Researcher: The target is a transcriptional regulator from Corynebacterium, or possibly one domain of it. Its sequence is: MTNSTSQPSGTAMRPQTAAKKLGIYLPATPESFRDGAITHAQLRELQNDPPQWLQELRREGPHPRPVVAQKLGISVTALKKNDLDRPLTTAEIKDLLADQPEWLRAARTQLAQSREEAAKPESSDQQASKEA

The starting binder is a 124-residue nanobody: ELQLVESGGGLVQAGGSLTVSCAASGRTISDYAMGWSRQAPGKERELVAGITRDGRTNYADSVKGRFTISRDNAKNTLYLQMNSLKPEDTAMYYCAASRARSSTRLYRAYFYYWGQGTQVTVSG

In silico complex, binder last:
């Protein structure tokens, strides 16, 4: 009860949230990272001056699902659909990209098309037509 | 360019055994991770067995203890020995290959090269 002022708990986050913000797979982090709440100041220090373990984890993985999807250039839904809804290392991701099996090639094309469609002026033109 | 041709499928009684083979050409299979997948009518393709480049194997739970994947590099051929066959093993069986070398376990999604398949039908 008397220790509420010992930490800036109002700006602290759970390790899971901090791992998400850092783009890292929580189970692969040191115990010291997983032990307790992480302040925004601590997170900023990790971002600005990353320790060796963070550098290695970001470089080599294993990576969390959203990062795997990002590095493969596909959606998270496509990972699950293809039974790859799991952490992968950078080496495993490179193997997939080198072969580019048909499902991966198709999934990469679909995401690229979806992003291109969302950025098209036609969406703006459809809204702009109410002015004319 | 790696080409894969399956053979050895057929009709077999429940409880029986069958070996399917996959002859490879164009490349040496020792350079690839290999696997067998199957697809029954109305179902999704399922990886039943994989073998890494360094010889580690993995199996689907549904076939573990009954199926054995092996390769013969001298013949450039992959095998699947299927024992204690059940009607639910009825499917088209596909040979597959990947350049993956970083994994200790193989998944269907890793495979780039595929054969045309051989039908296995288990009756009784």
């Amino acid at each position: 009860m008397t220790n509420s002022t010992s930490q800036p708990s109002g700006t602290a986050m759970r390790p899971q949230t901090a791992a998400k913000k850092l783009g890292i797979y929580l189970p692969a982090t040191p115990e010291s990272f997983r032990d307790g709440a992480i302040t925004h100041a601590q997170l900023r220090e990790l971002q600005n001056d990353p320790p060796q373990w963070l550098q290695e984890l970001r470089r080599e993985g294993p990576h969390p699902r959203p990062v795997v999807a990002q590095k493969l250039g596909i959606s998270v839904t496509a990972l699950k659909k293809n039974d790859l809804d799991r952490p992968l290392t950078t080496a495993e991701i490179k193997d997939l990209l080198a072969d580019q099996p048909e499902w991966l090639r198709a999934a990469r094309t679909q995401l690229a098309q979806s992003r291109e469609e969302a950025a098209k002026p036609e969406s703006s033109d459809q809204q702009a037509s109410k002015e004319a | 360019e790696l080409q894969l041709v399956e053979s050895g499928g057929g009709l077999v009684q429940a409880g029986g055994s069958l070996t399917v083979s996959c002859a490879a050409s164009g490349r040496t299979i020792s350079d690839y991770a290999m696997g067998w997948s199957r697809q029954a009518p109305g179902k999704e393709r399922e990886l039943v067995a994989g073998i890494t480049r360094d010889g580690r194997t993995n199996y689907a739970d549904s076939v573990k203890g009954r199926f054995t994947i092996s390769r013969d590099n001298a013949k450039n051929t992959l095998y699947l020995q299927m024992n204690s066959l059940k009607p639910e093993d009825t499917a088209m069986y596909y040979c597959a290959a990947s350049r993956a070398r970083s994994s200790t376990r193989l998944y269907r999604a890793y495979f780039y090269y595929w054969g045309q398949g051989t039908q296995v039908t288990v009756s009784g």

Where does it sit on the target?

Modeller: Its CDR3 loop lies against helices and loops between target Lys81 and Trp103, a stretch mixing charged and hydrophobic side chains. Numbering runs sequentially along each chain, with no antibody scheme. All structures and outcomes here are computed, not measured.

Researcher: Binder Tyr110 rests against target Leu84 and Leu96. What does Tyr110Pro do?

Modeller: It comes out behind the start in the prediction, with no reliable placement on the target. Proline removes the aromatic ring and restricts the backbone, and either could be responsible.

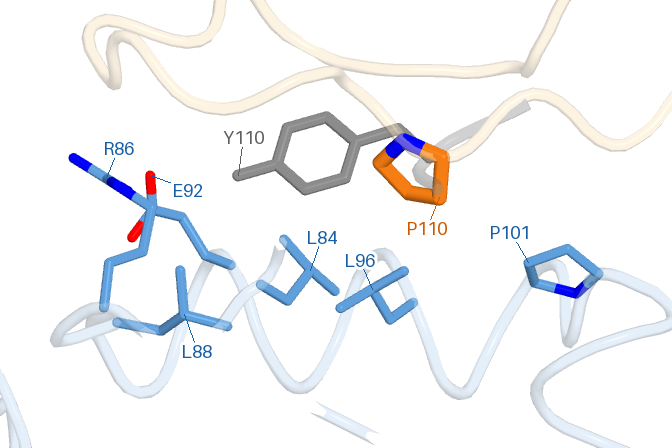
Tyr110Pro is overlaid on the earlier pose, with the old side chain gray, the new one orange and target residues, including Leu84 and Leu96, blue. These views use one predicted model apiece and draw its polar contacts as dashes; the discussion ignores those that don't recur across predictions.

Researcher: And Ser103Lys + Arg108Tyr? The serine hydrogen-bonds to target Glu92, and the arginine forms a salt bridge with target Asp83.

Modeller: The modelled interface deteriorates, so the start remains the running best. The new contacts are uncertain. Losing either polar link could matter, but the pair cannot tell us which.

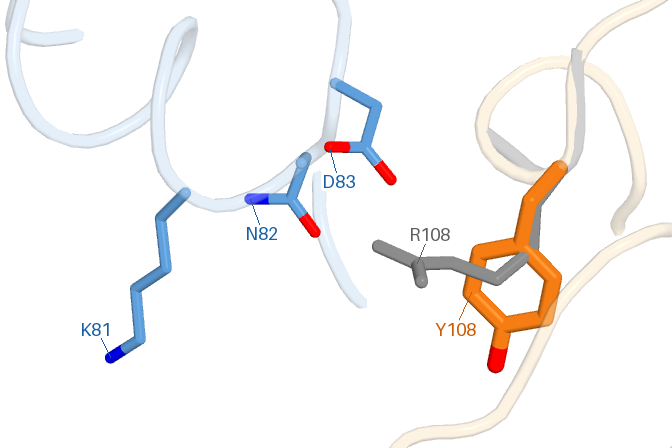
Arg108Tyr is overlaid on the earlier pose beside target Lys81, Asn82 and Asp83.

Researcher: Binder Tyr107 lies against target Arg86 and hydrogen-bonds to it. How does Tyr107Gln fare?

Modeller: This candidate falls behind in the prediction and has no settled position. Glutamine can still hydrogen-bond, which suggests that the ring's reach or its flat face against the arginine matters.

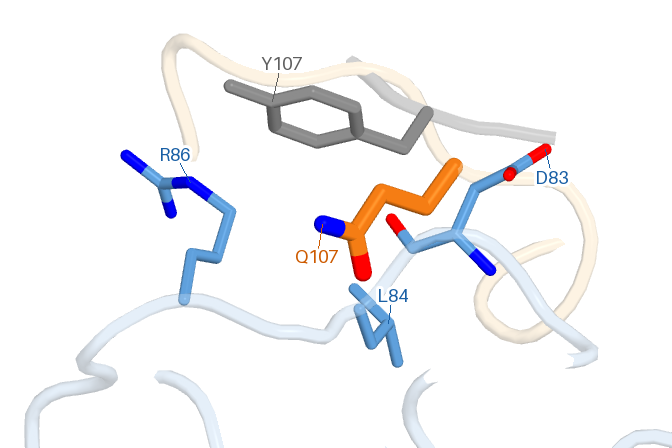
Tyr107Gln is superimposed on the earlier pose near target Asp83, Leu84 and Arg86.

Researcher: Binder Ala100 only grazes target Asp95 and Asp99. What about Ala100Ile?

Modeller: The modelled interface improves, making this the running best. Isoleucine contacts target Glu92, Asp95 and Leu96, although binder Tyr112 loses touch with target Pro101. The larger side chain probably fills space along the helix, where even acidic residues offer carbon atoms for packing.

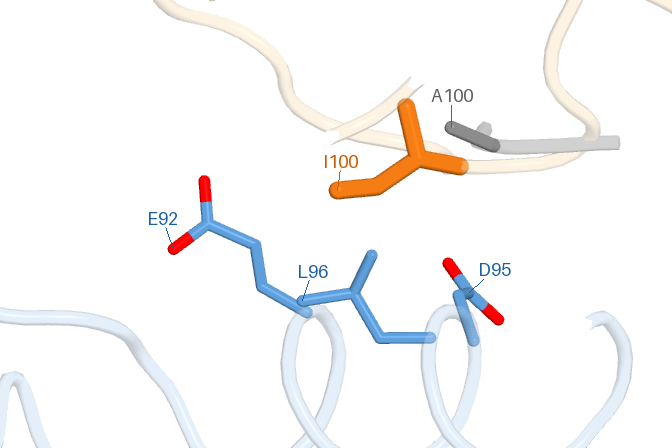
Ala100Ile is shown with target Glu92, Asp95 and Leu96.

Researcher: With Ile100 carried forward, binder Tyr110 touches target Leu84, Leu88 and Leu96, while binder Phe111 just brushes target Pro101. What happens with Tyr110Lys + Phe111Met?

Modeller: The prediction puts it far behind, without a dependable arrangement of the complex. A charge among the leucines is a plausible cause, though the methionine may contribute.

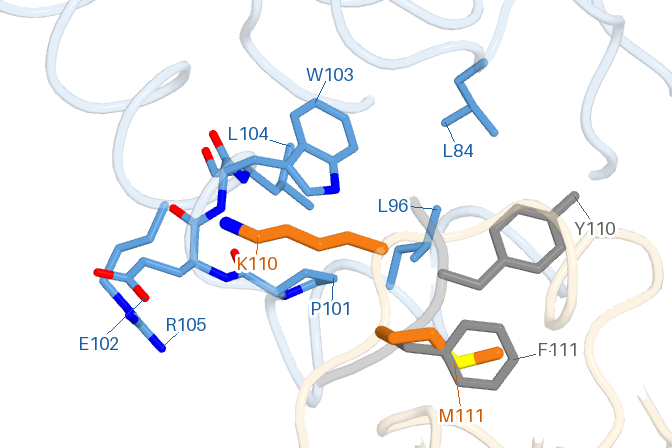
Tyr110Lys + Phe111Met is overlaid on the earlier pose near target Leu84, Leu96, Pro101 and Trp103.

Researcher: How about Tyr107Glu, where the tyrosine still has its packing and hydrogen bond with target Arg86?

Modeller: The modelled interface deteriorates sharply, and the binder's position is uncertain. Glutamate could in principle pair with arginine, but as with glutamine, a polar group seems a poor substitute for the ring.

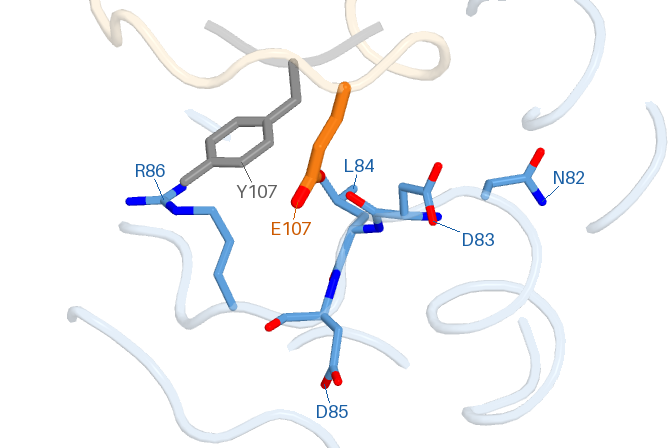
Tyr107Glu is laid onto the earlier pose beside target Asp83, Leu84, Asp85 and Arg86.

Researcher: What does Tyr110Arg do alone, replacing the ring that meets the target's leucines?

Modeller: It comes out far behind in the prediction, with no trustworthy contacts. Despite the target's nearby acids, this spot appears to suit a hydrophobic ring better than a long, positive side chain.

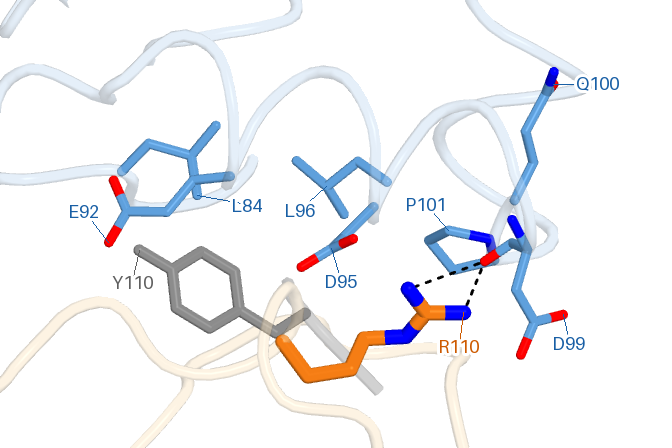
Tyr110Arg appears with target Leu84, Glu92, Asp95 and Leu96.

Researcher: Binder Arg101 hydrogen-bonds through its backbone to target Asp95. What follows from Arg101His?

Modeller: A large deterioration of the modelled interface, leaving the docking unresolved. Histidine has the same backbone, so that bond does not explain it. Arginine's charge may help beside this acidic surface.

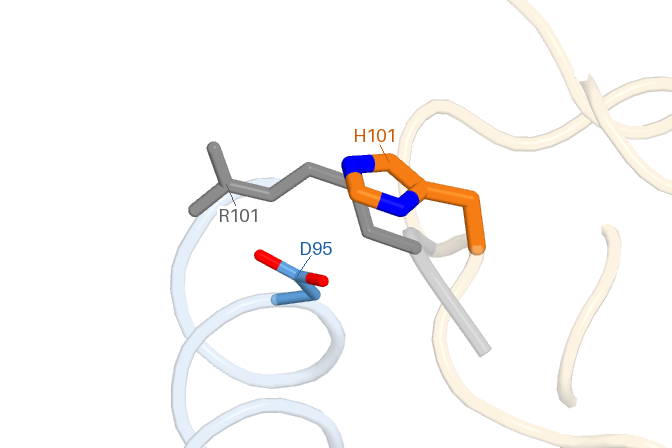
Arg101His is overlaid on the earlier pose next to target Asp95.

Researcher: Take Tyr110Phe + Tyr112Asp. The first tyrosine sits on the target's leucines, the second against target Gln100.

Modeller: That candidate lands far behind in the prediction and cannot be placed reliably. Aspartate might be repelled by target Asp99, but this comparison alone cannot separate the mutations.

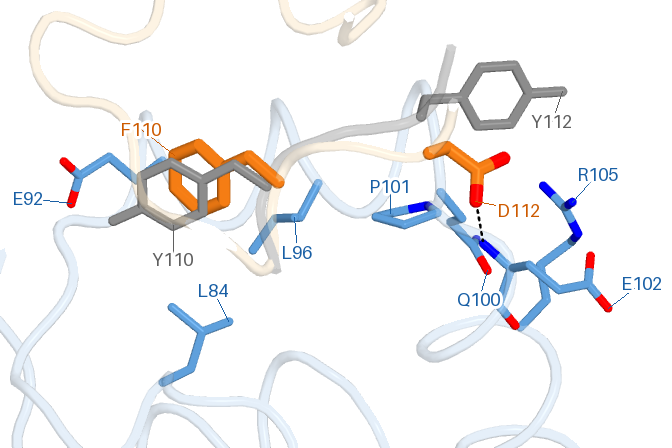
Tyr110Phe + Tyr112Asp is shown with target Leu84, Leu96, Gln100 and Pro101.

Researcher: And Tyr110Trp, at that same contact with target Leu84, Leu88 and Leu96?

Modeller: The modelled interface deteriorates, and where the new ring sits is unclear. Tryptophan is aromatic too, but may be too bulky or awkwardly shaped for this patch.

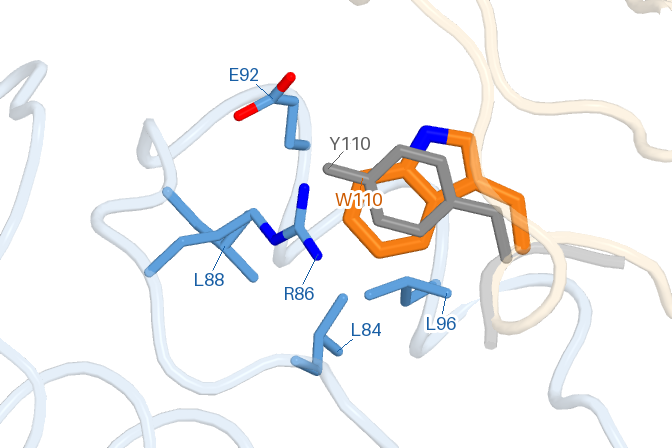
Tyr110Trp is drawn among target Leu84, Arg86, Leu88 and Leu96.

Researcher: Tyr110Leu + Tyr112Asp changes the residues touching the target's leucines and Gln100. Where does it rank?

Modeller: Far behind the running best in the prediction, with no clear binding geometry. Leucine stays hydrophobic but lacks a flat ring. Both candidates containing Tyr112Asp fare badly, which casts suspicion on the aspartate without isolating it.

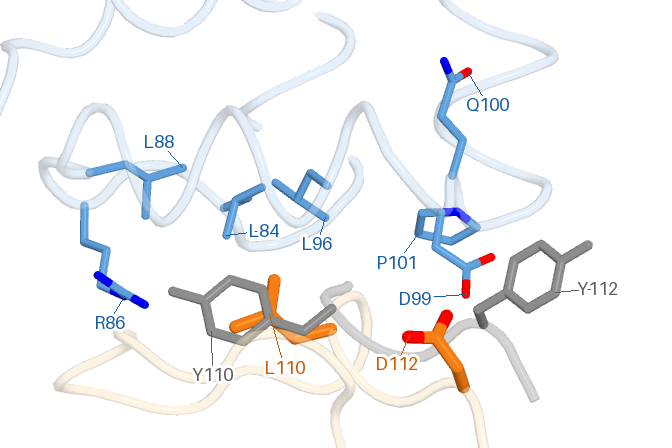
Tyr110Leu + Tyr112Asp appears beside target Leu84, Leu96, Asp99 and Gln100.

Researcher: From those same contacts, what does Tyr110Ile + Tyr112Trp give?

Modeller: The modelled interface deteriorates greatly, and no new contacts can be assigned. Branched isoleucine may fit the target's leucines poorly, or tryptophan may crowd the target loop around Gln100.

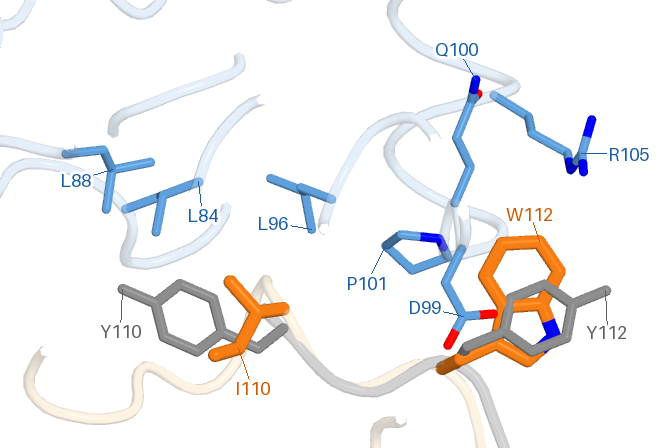
Tyr110Ile + Tyr112Trp is shown with target Leu84, Leu88, Leu96 and Gln100.

Researcher: What about Tyr107Phe + Tyr110Ile? These tyrosines meet target Arg86 and the leucine patch, respectively.

Modeller: In the prediction it comes out far behind, its placement in doubt. Phenylalanine lacks the hydroxyl for hydrogen bonding and isoleucine lacks the ring, so either loss could contribute. The running best still carries only Ala100Ile.

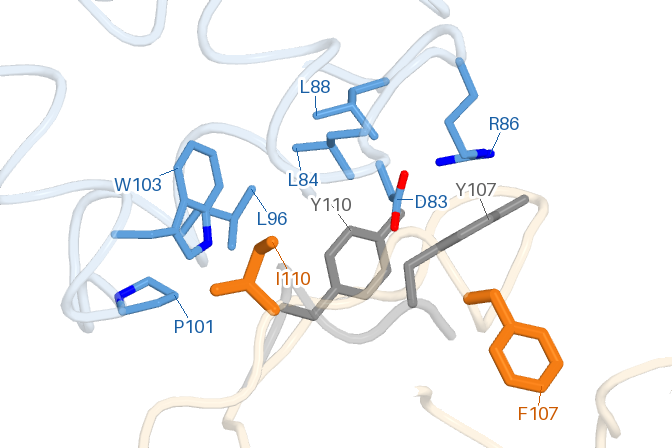
Tyr107Phe + Tyr110Ile is superimposed on the earlier pose near target Leu84, Arg86, Leu88 and Leu96.

Researcher: In that design, binder Ser103 has no consistent target contact, and binder Tyr110 lies on the leucines. How does Ser103Thr + Tyr110Phe do?

Modeller: It comes out ahead in the prediction, and both mutations join the running best. Threonine hydrogen-bonds to target Glu92 and nestles against it, while phenylalanine keeps the contacts with target Leu84, Leu88 and Leu96. The tyrosine hydroxyl thus looks dispensable, and threonine's methyl may steady its own hydrogen bond, but neither mutation can take the credit alone.

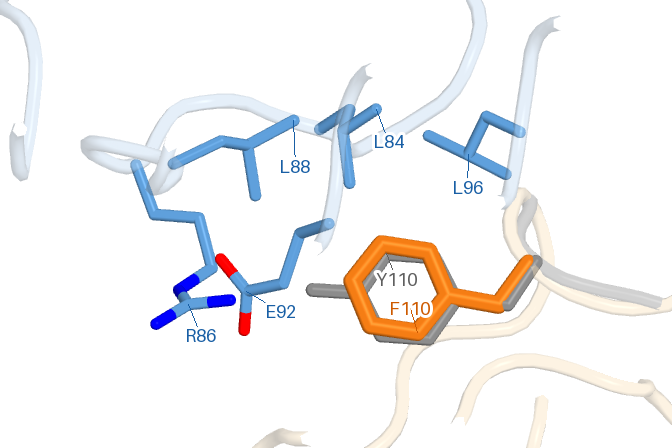
Tyr110Phe is drawn with target Leu84, Leu88, Glu92 and Leu96.

Researcher: Binder Arg99 lies against target Asp99 in a salt bridge, and binder Ile100 now touches target Glu92 and Asp95. What does Arg99Tyr + Ile100His do?

Modeller: The modelled interface deteriorates severely, with no dependable pose. Tyrosine cannot keep the salt bridge, and histidine is more polar than isoleucine. Either change might loosen the fit.

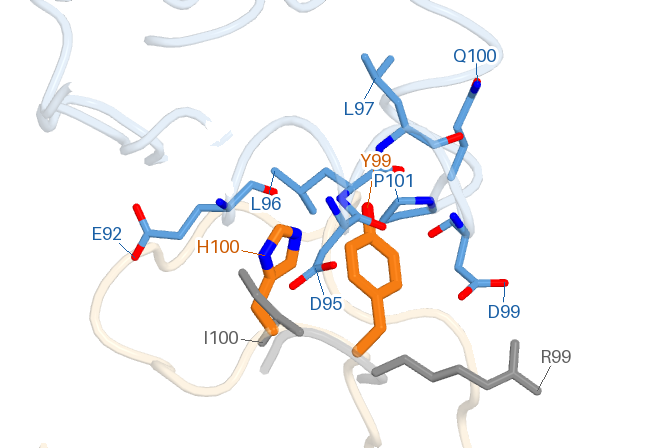
Arg99Tyr + Ile100His is overlaid on the earlier pose beside target Glu92, Asp95, Leu96 and Asp99.

Researcher: Binder Tyr112 currently leans on target Asp99 and Gln100. What about Tyr112Ser?

Modeller: The modelled interface improves, and this becomes the running best. Serine hydrogen-bonds to the backbone of target Asp99, and binder Tyr113 gains packing and a hydrogen bond with that same residue. Binder Arg101 loses a salt bridge it had with target Asp95 in the previous running best. The smaller side chain probably lets this end of the loop settle closer.

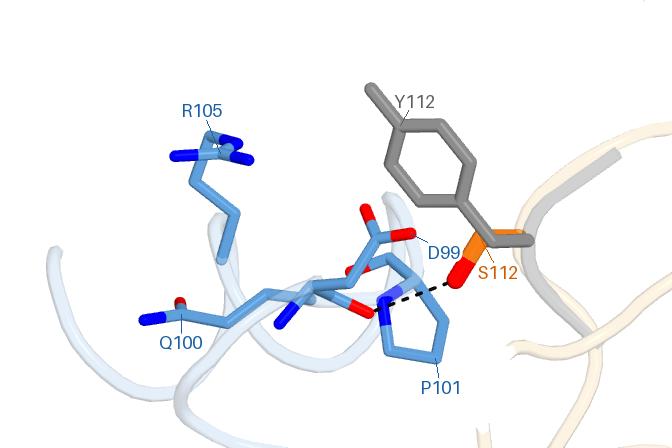
Tyr112Ser is shown with target Asp99, Gln100, Pro101 and Arg105.

Researcher: And Arg101Tyr? The arginine rests on target Asp95 and keeps its backbone hydrogen bond there.

Modeller: This candidate drops far behind in the prediction, and its contacts are unresolved. Together with the histidine result, that suggests a flexible, positive side chain suits this acidic surface better than a ring, even without a steady salt bridge.

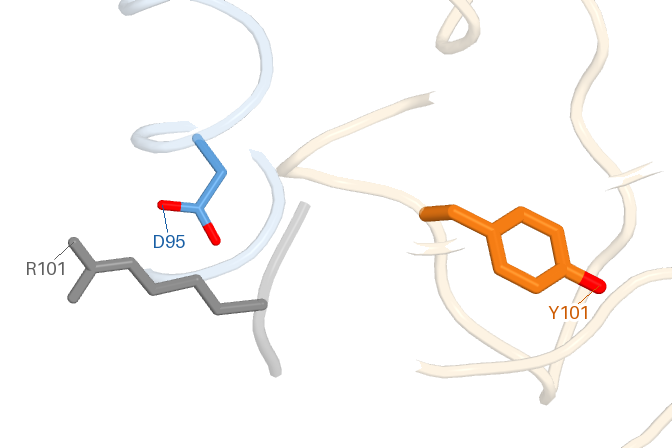
Arg101Tyr is laid onto the earlier pose beside target Asp95.

Researcher: Binder Phe110 sits against target Leu84, Leu88 and Leu96. How does Phe110Glu compare?

Modeller: It comes out behind in the prediction. Glutamate still touches target Leu84 and forms a salt bridge with target Arg86, but gives up the other leucines. Binder Ile100 gains contact with target Leu96, while binder Thr103 loses its hydrogen bond and packing with target Glu92. The new charge pair apparently does not repay those losses.

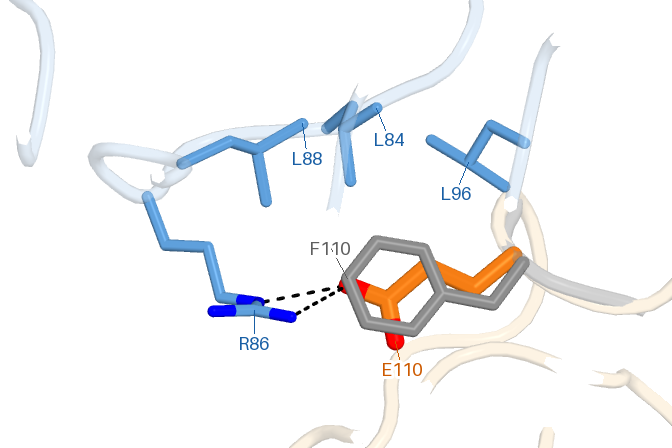
Phe110Glu appears with target Leu84, Arg86, Leu88 and Leu96.

Researcher: Which design is best overall?

Modeller: The one carrying Ala100Ile + Ser103Thr + Tyr110Phe + Tyr112Ser, which comes out far ahead of the start in the prediction and has a confidently modelled interface. Its sequence is: ELQLVESGGGLVQAGGSLTVSCAASGRTISDYAMGWSRQAPGKERELVAGITRDGRTNYADSVKGRFTISRDNAKNTLYLQMNSLKPEDTAMYYCAASRIRSTTRLYRAFFSYWGQGTQVTVSG

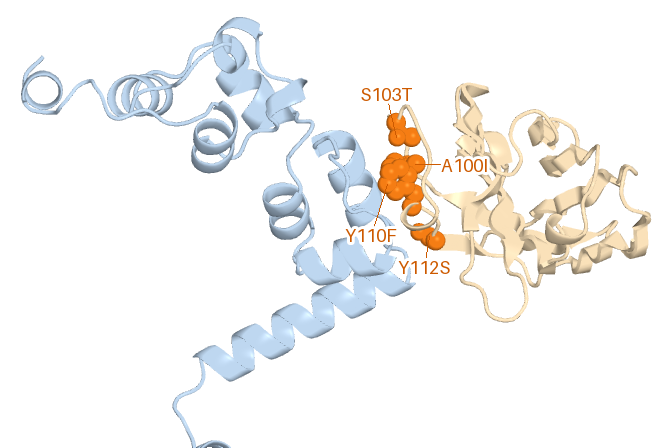
The whole final complex shows the target in pale blue and the binder in pale orange, with side chains that differ from the start as orange spheres.

Researcher: So what does this target want from a binder?

Modeller: The predictions favor a CDR3 that covers the hydrophobic patch and complements the acids beside it. On the patch, binder Phe110 meets target Leu84, Leu88 and Leu96, and tyrosine also fits there. Binder Tyr107 lays its ring against target Leu84 and Arg86. The small binder Ala109, never varied here, tucks against target Asn82, Leu84 and Trp103, with a backbone hydrogen bond to the tryptophan.

Along the acidic side, they favor arginines at binder positions 99 and 101, facing target Asp99 and Asp95, respectively. A hydrophobic isoleucine suits binder position 100, and a small hydroxyl-bearing residue at 103 can reach target Glu92. Serine at binder position 112 engages the backbone of target Asp99, with binder Tyr113 alongside.

They disfavor charge, proline or tryptophan at binder position 110, glutamine or glutamate at 107, and histidine or tyrosine at 101. Aspartate at 112, leucine or isoleucine at 110, and replacing binder Arg99 or Arg108 also look unpromising, though that evidence comes only from paired mutations.